# Minibinder mutations against a putative pre-16S rRNA nuclease

The site on this target, a putative pre-16S rRNA nuclease from Candidatus Berkelbacteria, posed a problem of mixed chemistry. A few nonpolar side chains lay among lysines, arginines, an aspartate and several amides, so a binder had to cover the greasy surface while compensating nearby polar groups for the water they lost. Every structure and binding effect described here was predicted by computation, and none was measured.

Target sequence: MRSKSMKILGLDVGQRRIGVAKASDGTVASFGIVESANLSEAIQKIGQICRQEQIEKIVVGLPRYRHTLQADKIHKFALELAKNLAMAVEFVDETLTSKEAERLLAESGLNPKSKKFKEEVDKLSAKMILEQYLNQ

Starting design, a helical minibinder of 94 residues: SREEESDRALNLLIEFASAVRELAERYPDGESERRYQRLHSLVREIIAGDAPISPSEIEELMRLVDRFERRFGGLSPELREVIEELREALRRLQ

Here is the predicted structure of the unmutated complex.
């Protein structure tokens, strides 16, 4: 009865951290943070999550302006993910998700300059990216 | 490791290019525009390639950093901070 539900991983790819969210049966939840020293380590960690959570598709947020250098780096990362993991990878325009996540977390009681706050923003942003994908 | 140092340098280059683009749009001139286009092209090639950043690329990047610091360093404390980190990262690759 649960066999046809697609499990999707949503990624907010940042300079230092990758926010991770998971969708199953249409329900989206923040999942965690991936920190890595390099591209190869990041791909390995994401691959491990995909195997453990039985992920069938990855969704990656892209900045509104695709010609930016950050968008180019995210594009290359996603291509390497798709190739190395043999998985479908799709993009969502994520221009405002980080600012929206910061706004929602502003009353959390956490220091906005803290690592904890930034990690919570990244996780929520990944969740919002995945929600946007599912509502298209 | 060398891969870690390269990734850090690349991340800082992207931050630097973004900061410079914003400043160049706010304070336009032909020389800044030409230098930004060169910086953008160079970093884009580095992103697309798998080879380490070459010594000649590091030298050109250092010159671009010096030129943009001269032009915009007094206008942005954030740019100055990125420049300090970027210089260190590029030096470690030499």
């Amino acid at each position: 009865m649960r066999s046809k539900s697609m499990k999707i991983l949503g990624l907010d790819v940042g300079q230092r951290r990758i926010g991770v969210a998971k969708a199953s049966d249409g329900t989206v939840a923040s999942f965690g943070i991936v920190e890595s020293a390099n591209l190869s380590e990041a791909i390995q960690k994401i691959g491990q999550i995909c195997r453990q959570e039985q992920i069938e598709k990855i969704v990656v947020g892209l900045p509104r302006y695709r010609h930016t250098l950050q968008a180019d780096k995210i594009h290359k990362f996603a291509l390497e993910l798709a190739k190395n993991l043999a998985m479908a990878v799709e993009f969502v325009d994520e221009t405002l998700t980080s600012k929206e996540a910061e706004r929602l977390l502003a009353e959390s009681g956490l220091n906005p300059k803290s690592k904890k706050f930034k990690e919570e923003v990244d996780k929520l942003s990944a969740k919002m990216i995945l929600e946007q994908y599912l509502n298209q | 490791s060398r891969e870690e140092e390269s990734d850090r340098a690349l991340n800082l280059l992207i931050e630097f290019a973004s900061a410079v683009r914003e400043l160049a749009e706010r304070y336009p001139d032909g020389e800044s525009e030409r230098r930004y286009q060169r910086l953008h092209s160079l970093v884009r090639e580095i992103i697309a390639g798998d080879a380490p950043i070459s010594p000649s690329e590091i030298e050109e990047l250092m010159r671009l950093v010096d030129r943009f610091e001269r032009r915009f360093g007094g206008l942005s404390p954030e740019l100055r901070e990125v420049i300090e980190e970027l210089r260190e990262a590029l030096r470690r690759l030499q």

Each candidate was made from, and compared with, the best design up to that point, called the parent sequence. Residues belong to the binder unless identified as the target's.

## Candidate 1: Glu3→Asp, Glu15→Asp, Ala17→Gly, Ile47→Leu

Combining Glu3→Asp, Glu15→Asp, Ala17→Gly and Ile47→Leu was strongly disfavored by the calculation. In the parent's first helix, Glu3 rested against target Asn38, Glu15 formed a salt bridge with target Arg16, and Ala17 grazed target Leu69. Ile47, in the second helix, covered target Leu69 and Asp72.

The candidate could not be placed reliably on the target. Shorter acids, a helix-loosening glycine or leucine's different branching could each have contributed.

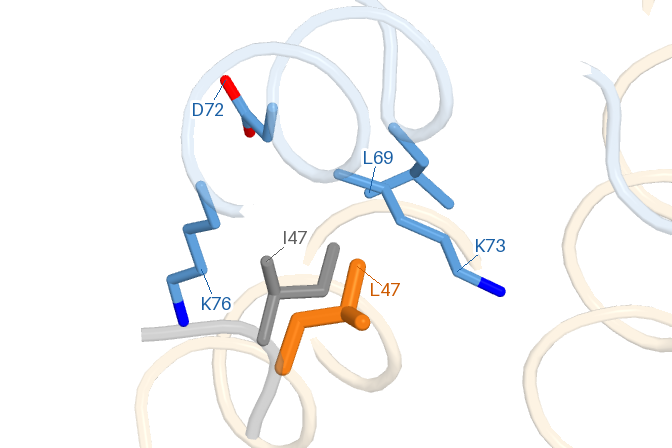
Ile47→Leu, with the old side chain in gray, the new one in orange, and target Leu69, Asp72, Lys73 and Lys76 in blue. Throughout, dashed lines are the polar contacts of just the one model drawn; only those that persist from model to model count as bonds in the text.

## Candidate 2: Asp50→Gly

Asp50→Gly underperformed in silico. From the loop after the second helix, Asp50 had made a salt bridge with target Lys76. Glycine removed the carboxylate, and no dependable binding geometry emerged. The charge pair probably helped to anchor this end of the binder, although added loop flexibility may also have mattered.

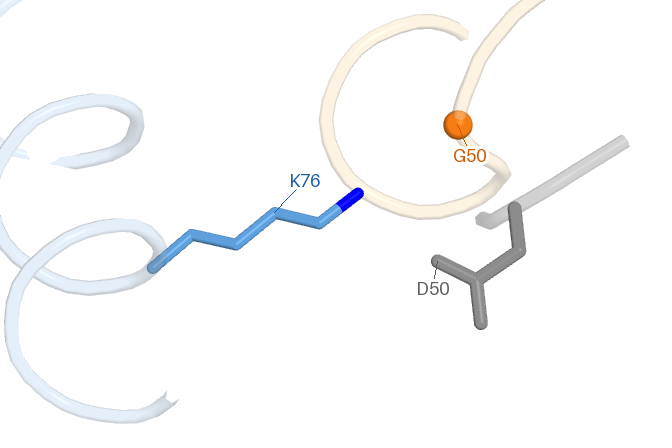
Asp50→Gly beside target Lys76.

## Candidate 3: Gln37→Arg, Arg44→Lys, Ala48→Glu, Leu61→Phe

With Gln37→Arg, Arg44→Lys, Ala48→Glu and Leu61→Phe, the design underperformed by a wide margin in silico. Arg44 had paired with target Asp72, and the Ala48 backbone had hydrogen-bonded to target Lys76. Gln37 and Leu61 had no lasting target contacts.

The new complex was too uncertain to interpret. Lysine kept the charge but lacked arginine's forked hydrogen-bonding group, and Glu48 may have brought an acid too near target Asp72. Effects on the binder's own fold were also possible.

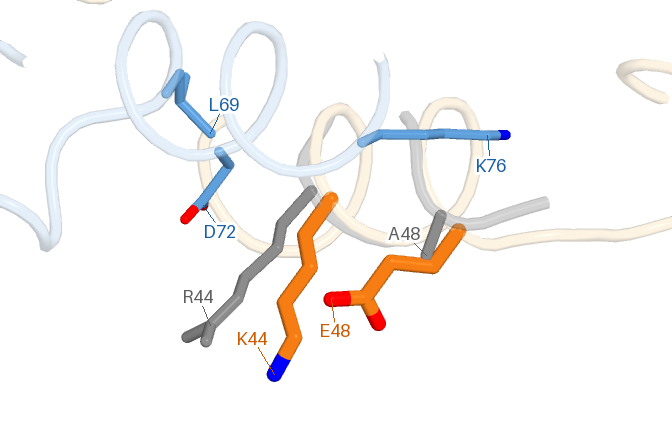
Arg44→Lys and Ala48→Glu, laid onto the parent's pose near target Leu69, Asp72 and Lys76.

## Candidate 4: Glu3→Tyr, Asn11→Phe, Glu15→Asp, Arg44→Thr

The set Glu3→Tyr, Asn11→Phe, Glu15→Asp and Arg44→Thr was heavily disfavored by the calculation. Asn11 had lain against target Gln15 and hydrogen-bonded to target Lys73, a bond that phenylalanine's ring could not make. Thr44 could not replace the salt bridge to target Asp72, and Asp15 had less reach toward target Arg16. Several polar contacts were at stake together, and without a credible model of the complex, no single cause stood out.

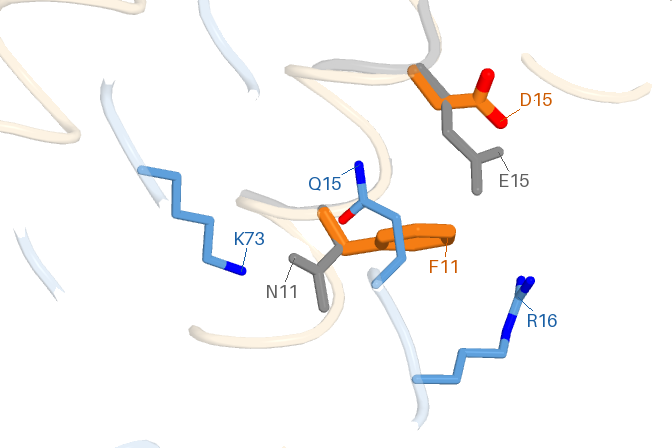
Asn11→Phe and Glu15→Asp, overlaid on the parent's pose with target Gln15, Arg16 and Lys73.

## Candidate 5: Arg21→Leu, Ala48→Phe

Arg21→Leu with Ala48→Phe outperformed the parent in silico. Position 21 made no steady contact with the target before or after. Phe48, at the end of the second helix, settled against target Asp72 and Lys76, while the backbone hydrogen bonds from residues 47 to 49 to that lysine disappeared.

Lysine's long hydrocarbon stem can support an aromatic ring, and this packing may have outweighed the lost bonds, though an indirect contribution from Leu21 could not be excluded. Both mutations entered the parent sequence.

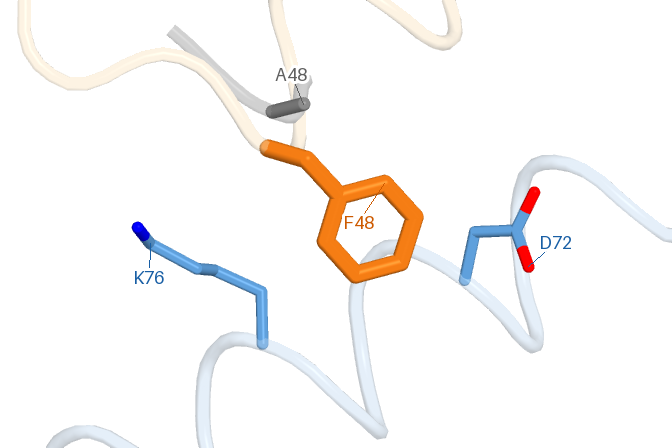
Ala48→Phe with target Asp72 and Lys76.

## Candidate 6: Arg44→Ser

On its own, Arg44→Ser was disfavored by the calculation. Arginine had both leaned on target Asp72 and formed a salt bridge with it, whereas serine offered only a hydrogen bond. Leu10 also lost contact with target Lys73. A small neutral donor appeared to be an incomplete substitute for a long cation opposite this acid.

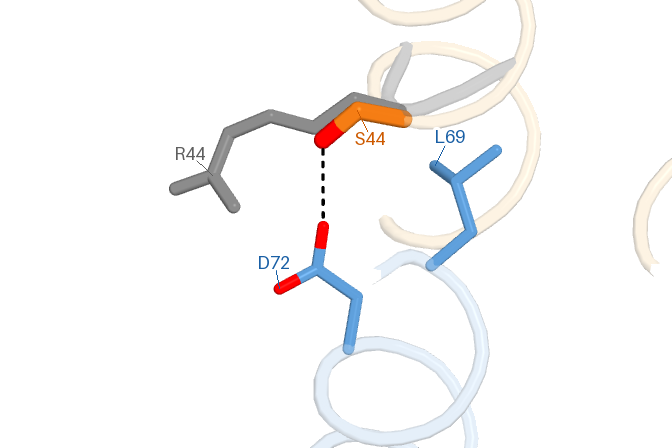
Arg44→Ser near target Leu69 and Asp72.

## Candidate 7: Glu3→Leu, Glu4→Tyr, Glu15→Asn, Phe48→Ala

The candidate carrying Glu3→Leu, Glu4→Tyr, Glu15→Asn and Phe48→Ala greatly underperformed in silico. In this parent, Glu3 hydrogen-bonded to the side chain and backbone of target Ser40, Glu4 lay against target Ala37 and Asn38, and Glu15 had no steady partner. No trustworthy placement was found, perhaps because both ends of the interface suffered: Leu3 lacked a polar tip, and Ala48 lacked the ring that had covered target Asp72 and Lys76.

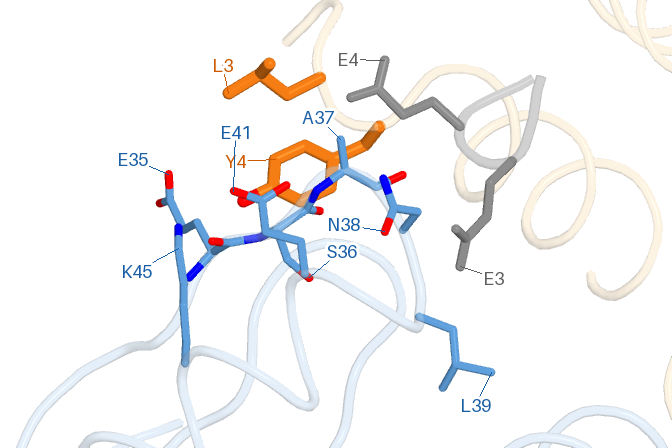
Glu4→Tyr and Glu3→Leu, superimposed on the parent's pose beside target Ser36, Ala37, Asn38 and Leu39.

## Candidate 8: Glu3→Asp

Glu3→Asp left the computed standing about unchanged. The shorter acid only brushed target Asn38 and made neither hydrogen bond to target Ser40. Those bonds therefore seemed to contribute little, as is common for polar contacts near a helix end that compete with water. The parent kept Glu3.

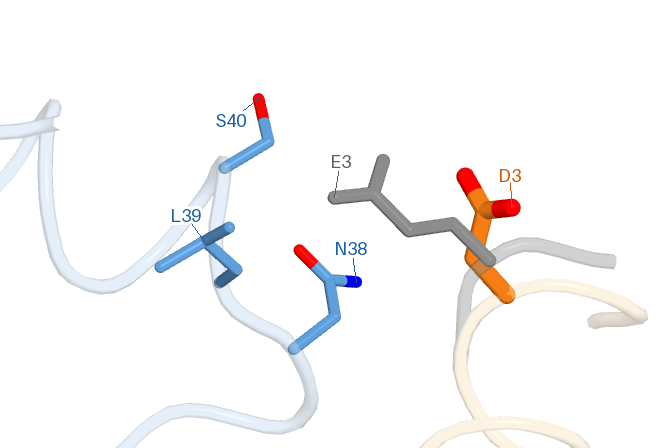
Glu3→Asp alongside target Asn38, Leu39 and Ser40.

## Candidate 9: Val43→Tyr

Val43→Tyr was sharply disfavored by the calculation. From the second helix, valine had made a compact nonpolar contact with target Leu69. With tyrosine, the binder had no well-defined position on the target. The phenol ring was probably too large for the space that valine had filled.

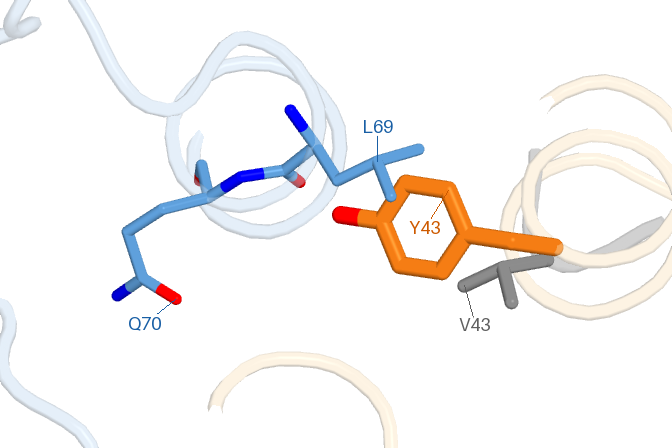
Val43→Tyr, laid onto the parent's pose with target Leu69 and Gln70.

## Candidate 10: Glu4→Met, Leu10→Trp, Ile14→Tyr, Ile47→Gln

Together, Glu4→Met, Leu10→Trp, Ile14→Tyr and Ile47→Gln underperformed severely in silico. Glu4 had touched target Ala37 and Asn38, while Leu10, Ile14 and Ile47 had all met target Lys73, with both isoleucines also flanking target Leu69. The candidate gave no reliable complex. Two bulky aromatics and a polar amide plausibly disrupted this aliphatic cluster, but their separate effects were unknown.

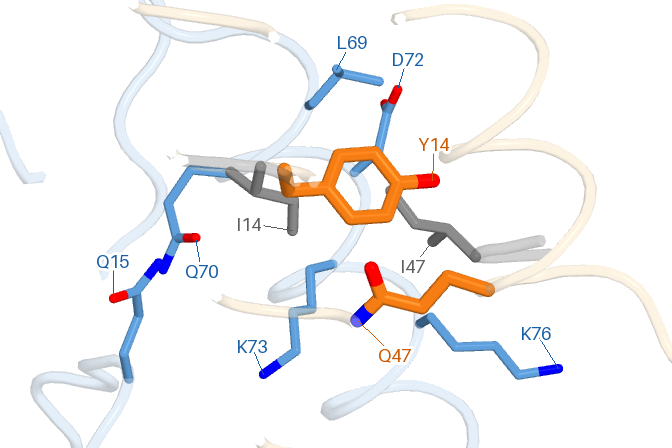
Ile14→Tyr and Ile47→Gln, overlaid on the parent's pose among target Gln15, Leu69, Gln70, Asp72, Lys73 and Lys76.

## Candidate 11: Ile14→Glu

The single mutation Ile14→Glu was strongly disfavored by the calculation. Isoleucine had nestled among target Leu69, Gln70 and Lys73. Although an acid might in principle pair with that lysine, no convincing bound arrangement appeared. The position seemed to need nonpolar packing, and stripping water from a carboxylate beside a leucine would be costly.

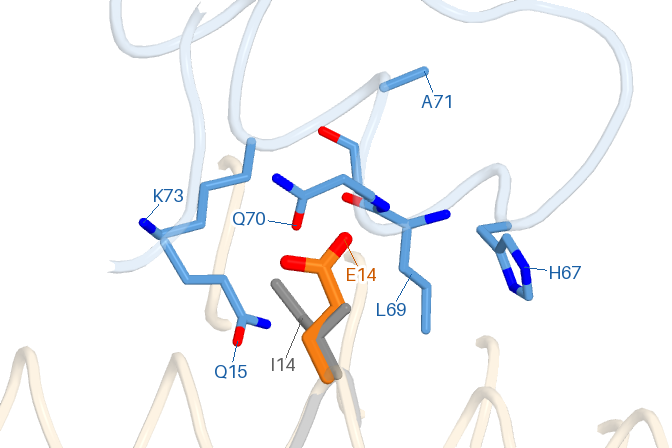
Ile14→Glu, placed on the parent's pose near target Leu69, Gln70 and Lys73.

## Candidate 12: Glu15→Leu, Ser18→Leu

Pairing Glu15→Leu with Ser18→Leu made the design underperform by far in silico. Neither first-helix residue had a persistent target contact in this parent, yet the candidate's placement became uncertain. The contacts did not explain this result.

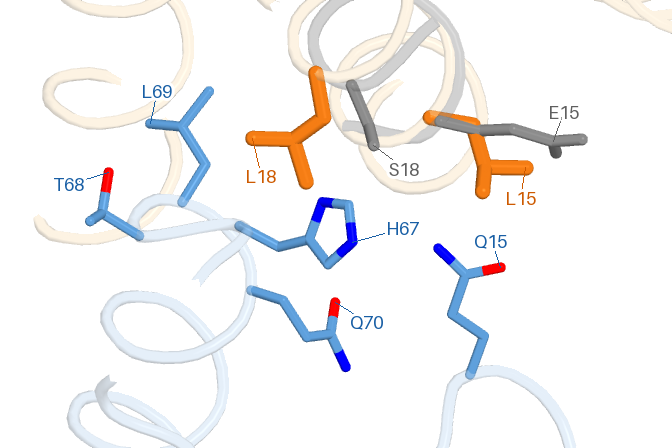
Ser18→Leu and Glu15→Leu, superimposed on the parent's pose with target Gln15, His67, Thr68, Leu69 and Gln70.

## Candidate 13: Glu4→Asp

Glu4→Asp was favored by the calculation. Glutamate had rested against target Ala37 and Asn38, whereas aspartate kept the alanine contact and hydrogen-bonded to the asparagine. With the charge unchanged, the benefit probably came from a shorter, less flexible side chain that presented its carboxylate at a suitable distance. Elsewhere, Asp50 came near the like-charged target Glu80. Asp4 was carried into the parent sequence.

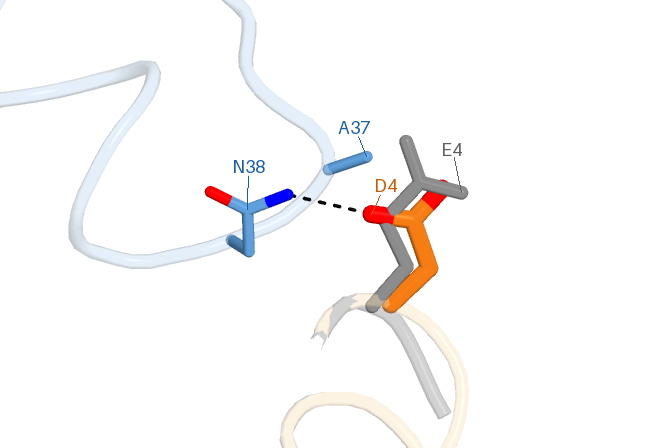
Glu4→Asp next to target Ala37 and Asn38.

## Candidate 14: Glu5→Ala, Ser6→Asn, Asp7→Tyr, His40→Asn

With Glu5→Ala, Ser6→Asn, Asp7→Tyr and His40→Asn, the candidate outperformed its parent in silico. Positions 5 and 6 still had no regular target partners, and position 40 stayed against target Leu69. Asp7 had touched target Asn38 and formed a salt bridge with target Lys73, whereas Tyr7 spread across target Ala37, Asn38 and Leu39.

Other contacts shifted too. Glu15 paired with target Arg16, Glu25 paired with target Arg66, and Arg44 reached target Leu69. Lost were backbone-mediated hydrogen bonds from Glu3 to target Ser40 and from Asn11 to target Gln15, along with Leu10's contact with target Lys73. Tyrosine's broader coverage was a plausible contributor, but it was never tested alone. All four mutations joined the parent sequence.

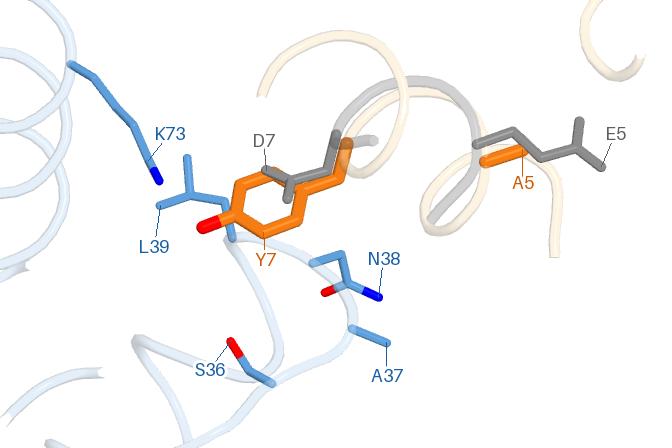
Asp7→Tyr and Glu5→Ala with target Ser36, Ala37, Asn38, Leu39 and Lys73.

## Candidate 15: Glu3→Ile, Glu15→Val, Leu21→Val, Phe48→Trp

The combination of Glu3→Ile, Glu15→Val, Leu21→Val and Phe48→Trp was heavily disfavored by the calculation. Trp48 kept the contacts with target Asp72 and Lys76 and extended to target His75 and Leu79. However, Ile3 lost hold of target Asn38 and Ser40, Val15 touched target Gln15 instead of pairing with target Arg16, and Val21 lost a glancing contact with target Arg66.

Asp4, Glu25 and Ile47 also lost their respective links to target Ala37, Arg66 and Lys76. The larger ring's wider footprint apparently did not offset these losses, and may even have helped to cause them.

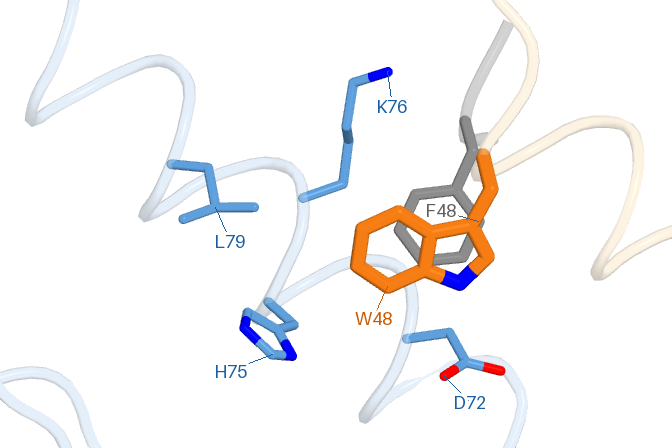
Phe48→Trp among target Asp72, His75, Lys76 and Leu79.

## Candidate 16: Asp4→Leu, Leu21→Asp, Arg44→Glu, Glu85→Asp

Asp4→Leu, Leu21→Asp, Arg44→Glu and Glu85→Asp jointly underperformed by a large margin in silico. Leu21 and the fourth helix's Glu85 had only skimmed target Arg66 and Arg16, respectively. The other two mutations were likelier causes, since Leu4 could not keep the hydrogen bond to target Asn38 and Glu44 put an acid opposite target Asp72. No dependable structure was available to support this reading.

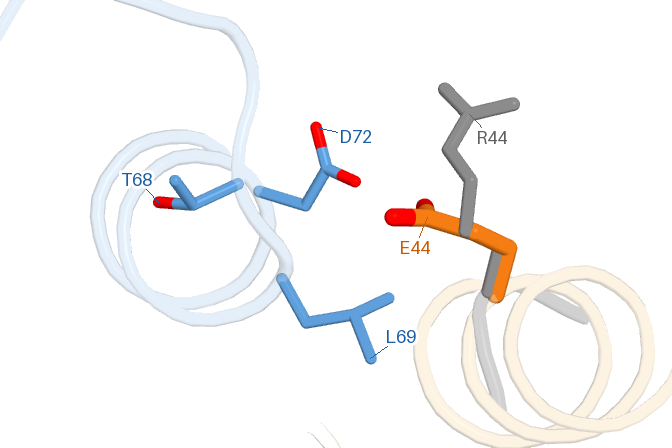
Arg44→Glu, laid onto the parent's pose near target Thr68, Leu69 and Asp72.

## Candidate 17: Ala24→Val

Ala24→Val performed about level with the parent in silico. Neither side chain at this first-helix position engaged the target consistently. Elsewhere, Tyr7 gained contact with target Lys73 and Glu15 lost its bridge to target Arg16, shifts that may have been minor or offsetting. The mutation was not retained.

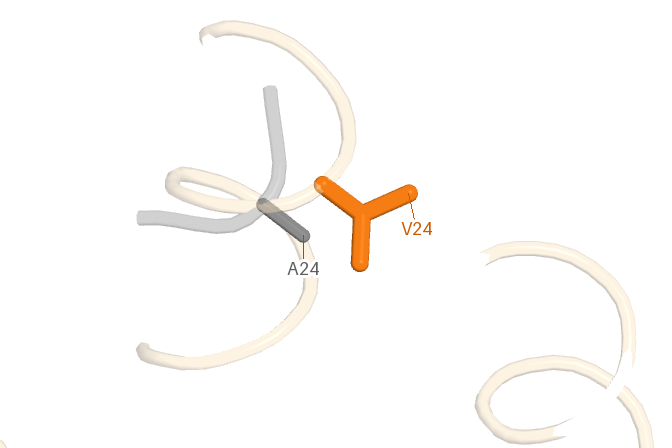
Ala24→Val, with no target residue close enough to be drawn.

## The resulting design

Candidate 14 was the best overall and far outperformed the starting design in silico, with a confidently predicted interface. It carried Glu4→Asp, Glu5→Ala, Ser6→Asn, Asp7→Tyr, Arg21→Leu, His40→Asn and Ala48→Phe.

Final sequence: SREDANYRALNLLIEFASAVLELAERYPDGESERRYQRLNSLVREIIFGDAPISPSEIEELMRLVDRFERRFGGLSPELREVIEELREALRRLQ

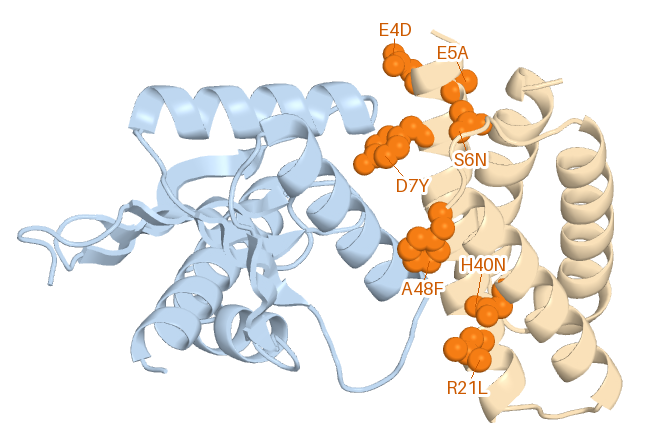
The whole final complex, with the target in pale blue, the binder in pale orange, and side chains that differ from the start as orange spheres.

## What this target asked of a binder

The predictions favored a compact aliphatic center, with Ile14, Val43 and Ile47 gathered around target Leu69. Around it they favored complementary charges, most clearly Arg44 opposite target Asp72 and Asp50 opposite target Lys76. Glu15, Glu25 and Asn11 supplied modelled polar contacts to target Arg16, Arg66 and Lys73, respectively, though none was tested alone.

At the edges, the calculation preferred a short acid at position 4 for target Asn38. Tyr7 over target residues 37 to 39 and Phe48 against target Asp72 and Lys76 each arrived in a favored combination, suggesting that aromatic rings suited the rim. Conservative changes at positions 3 and 24 made little difference.

The predictions argued against an acid at position 14, a bulky ring at 43, and loss of the charge at 44 or 50. Every candidate that replaced Glu15 or Ile47 was also strongly disfavored, although always in company with other mutations.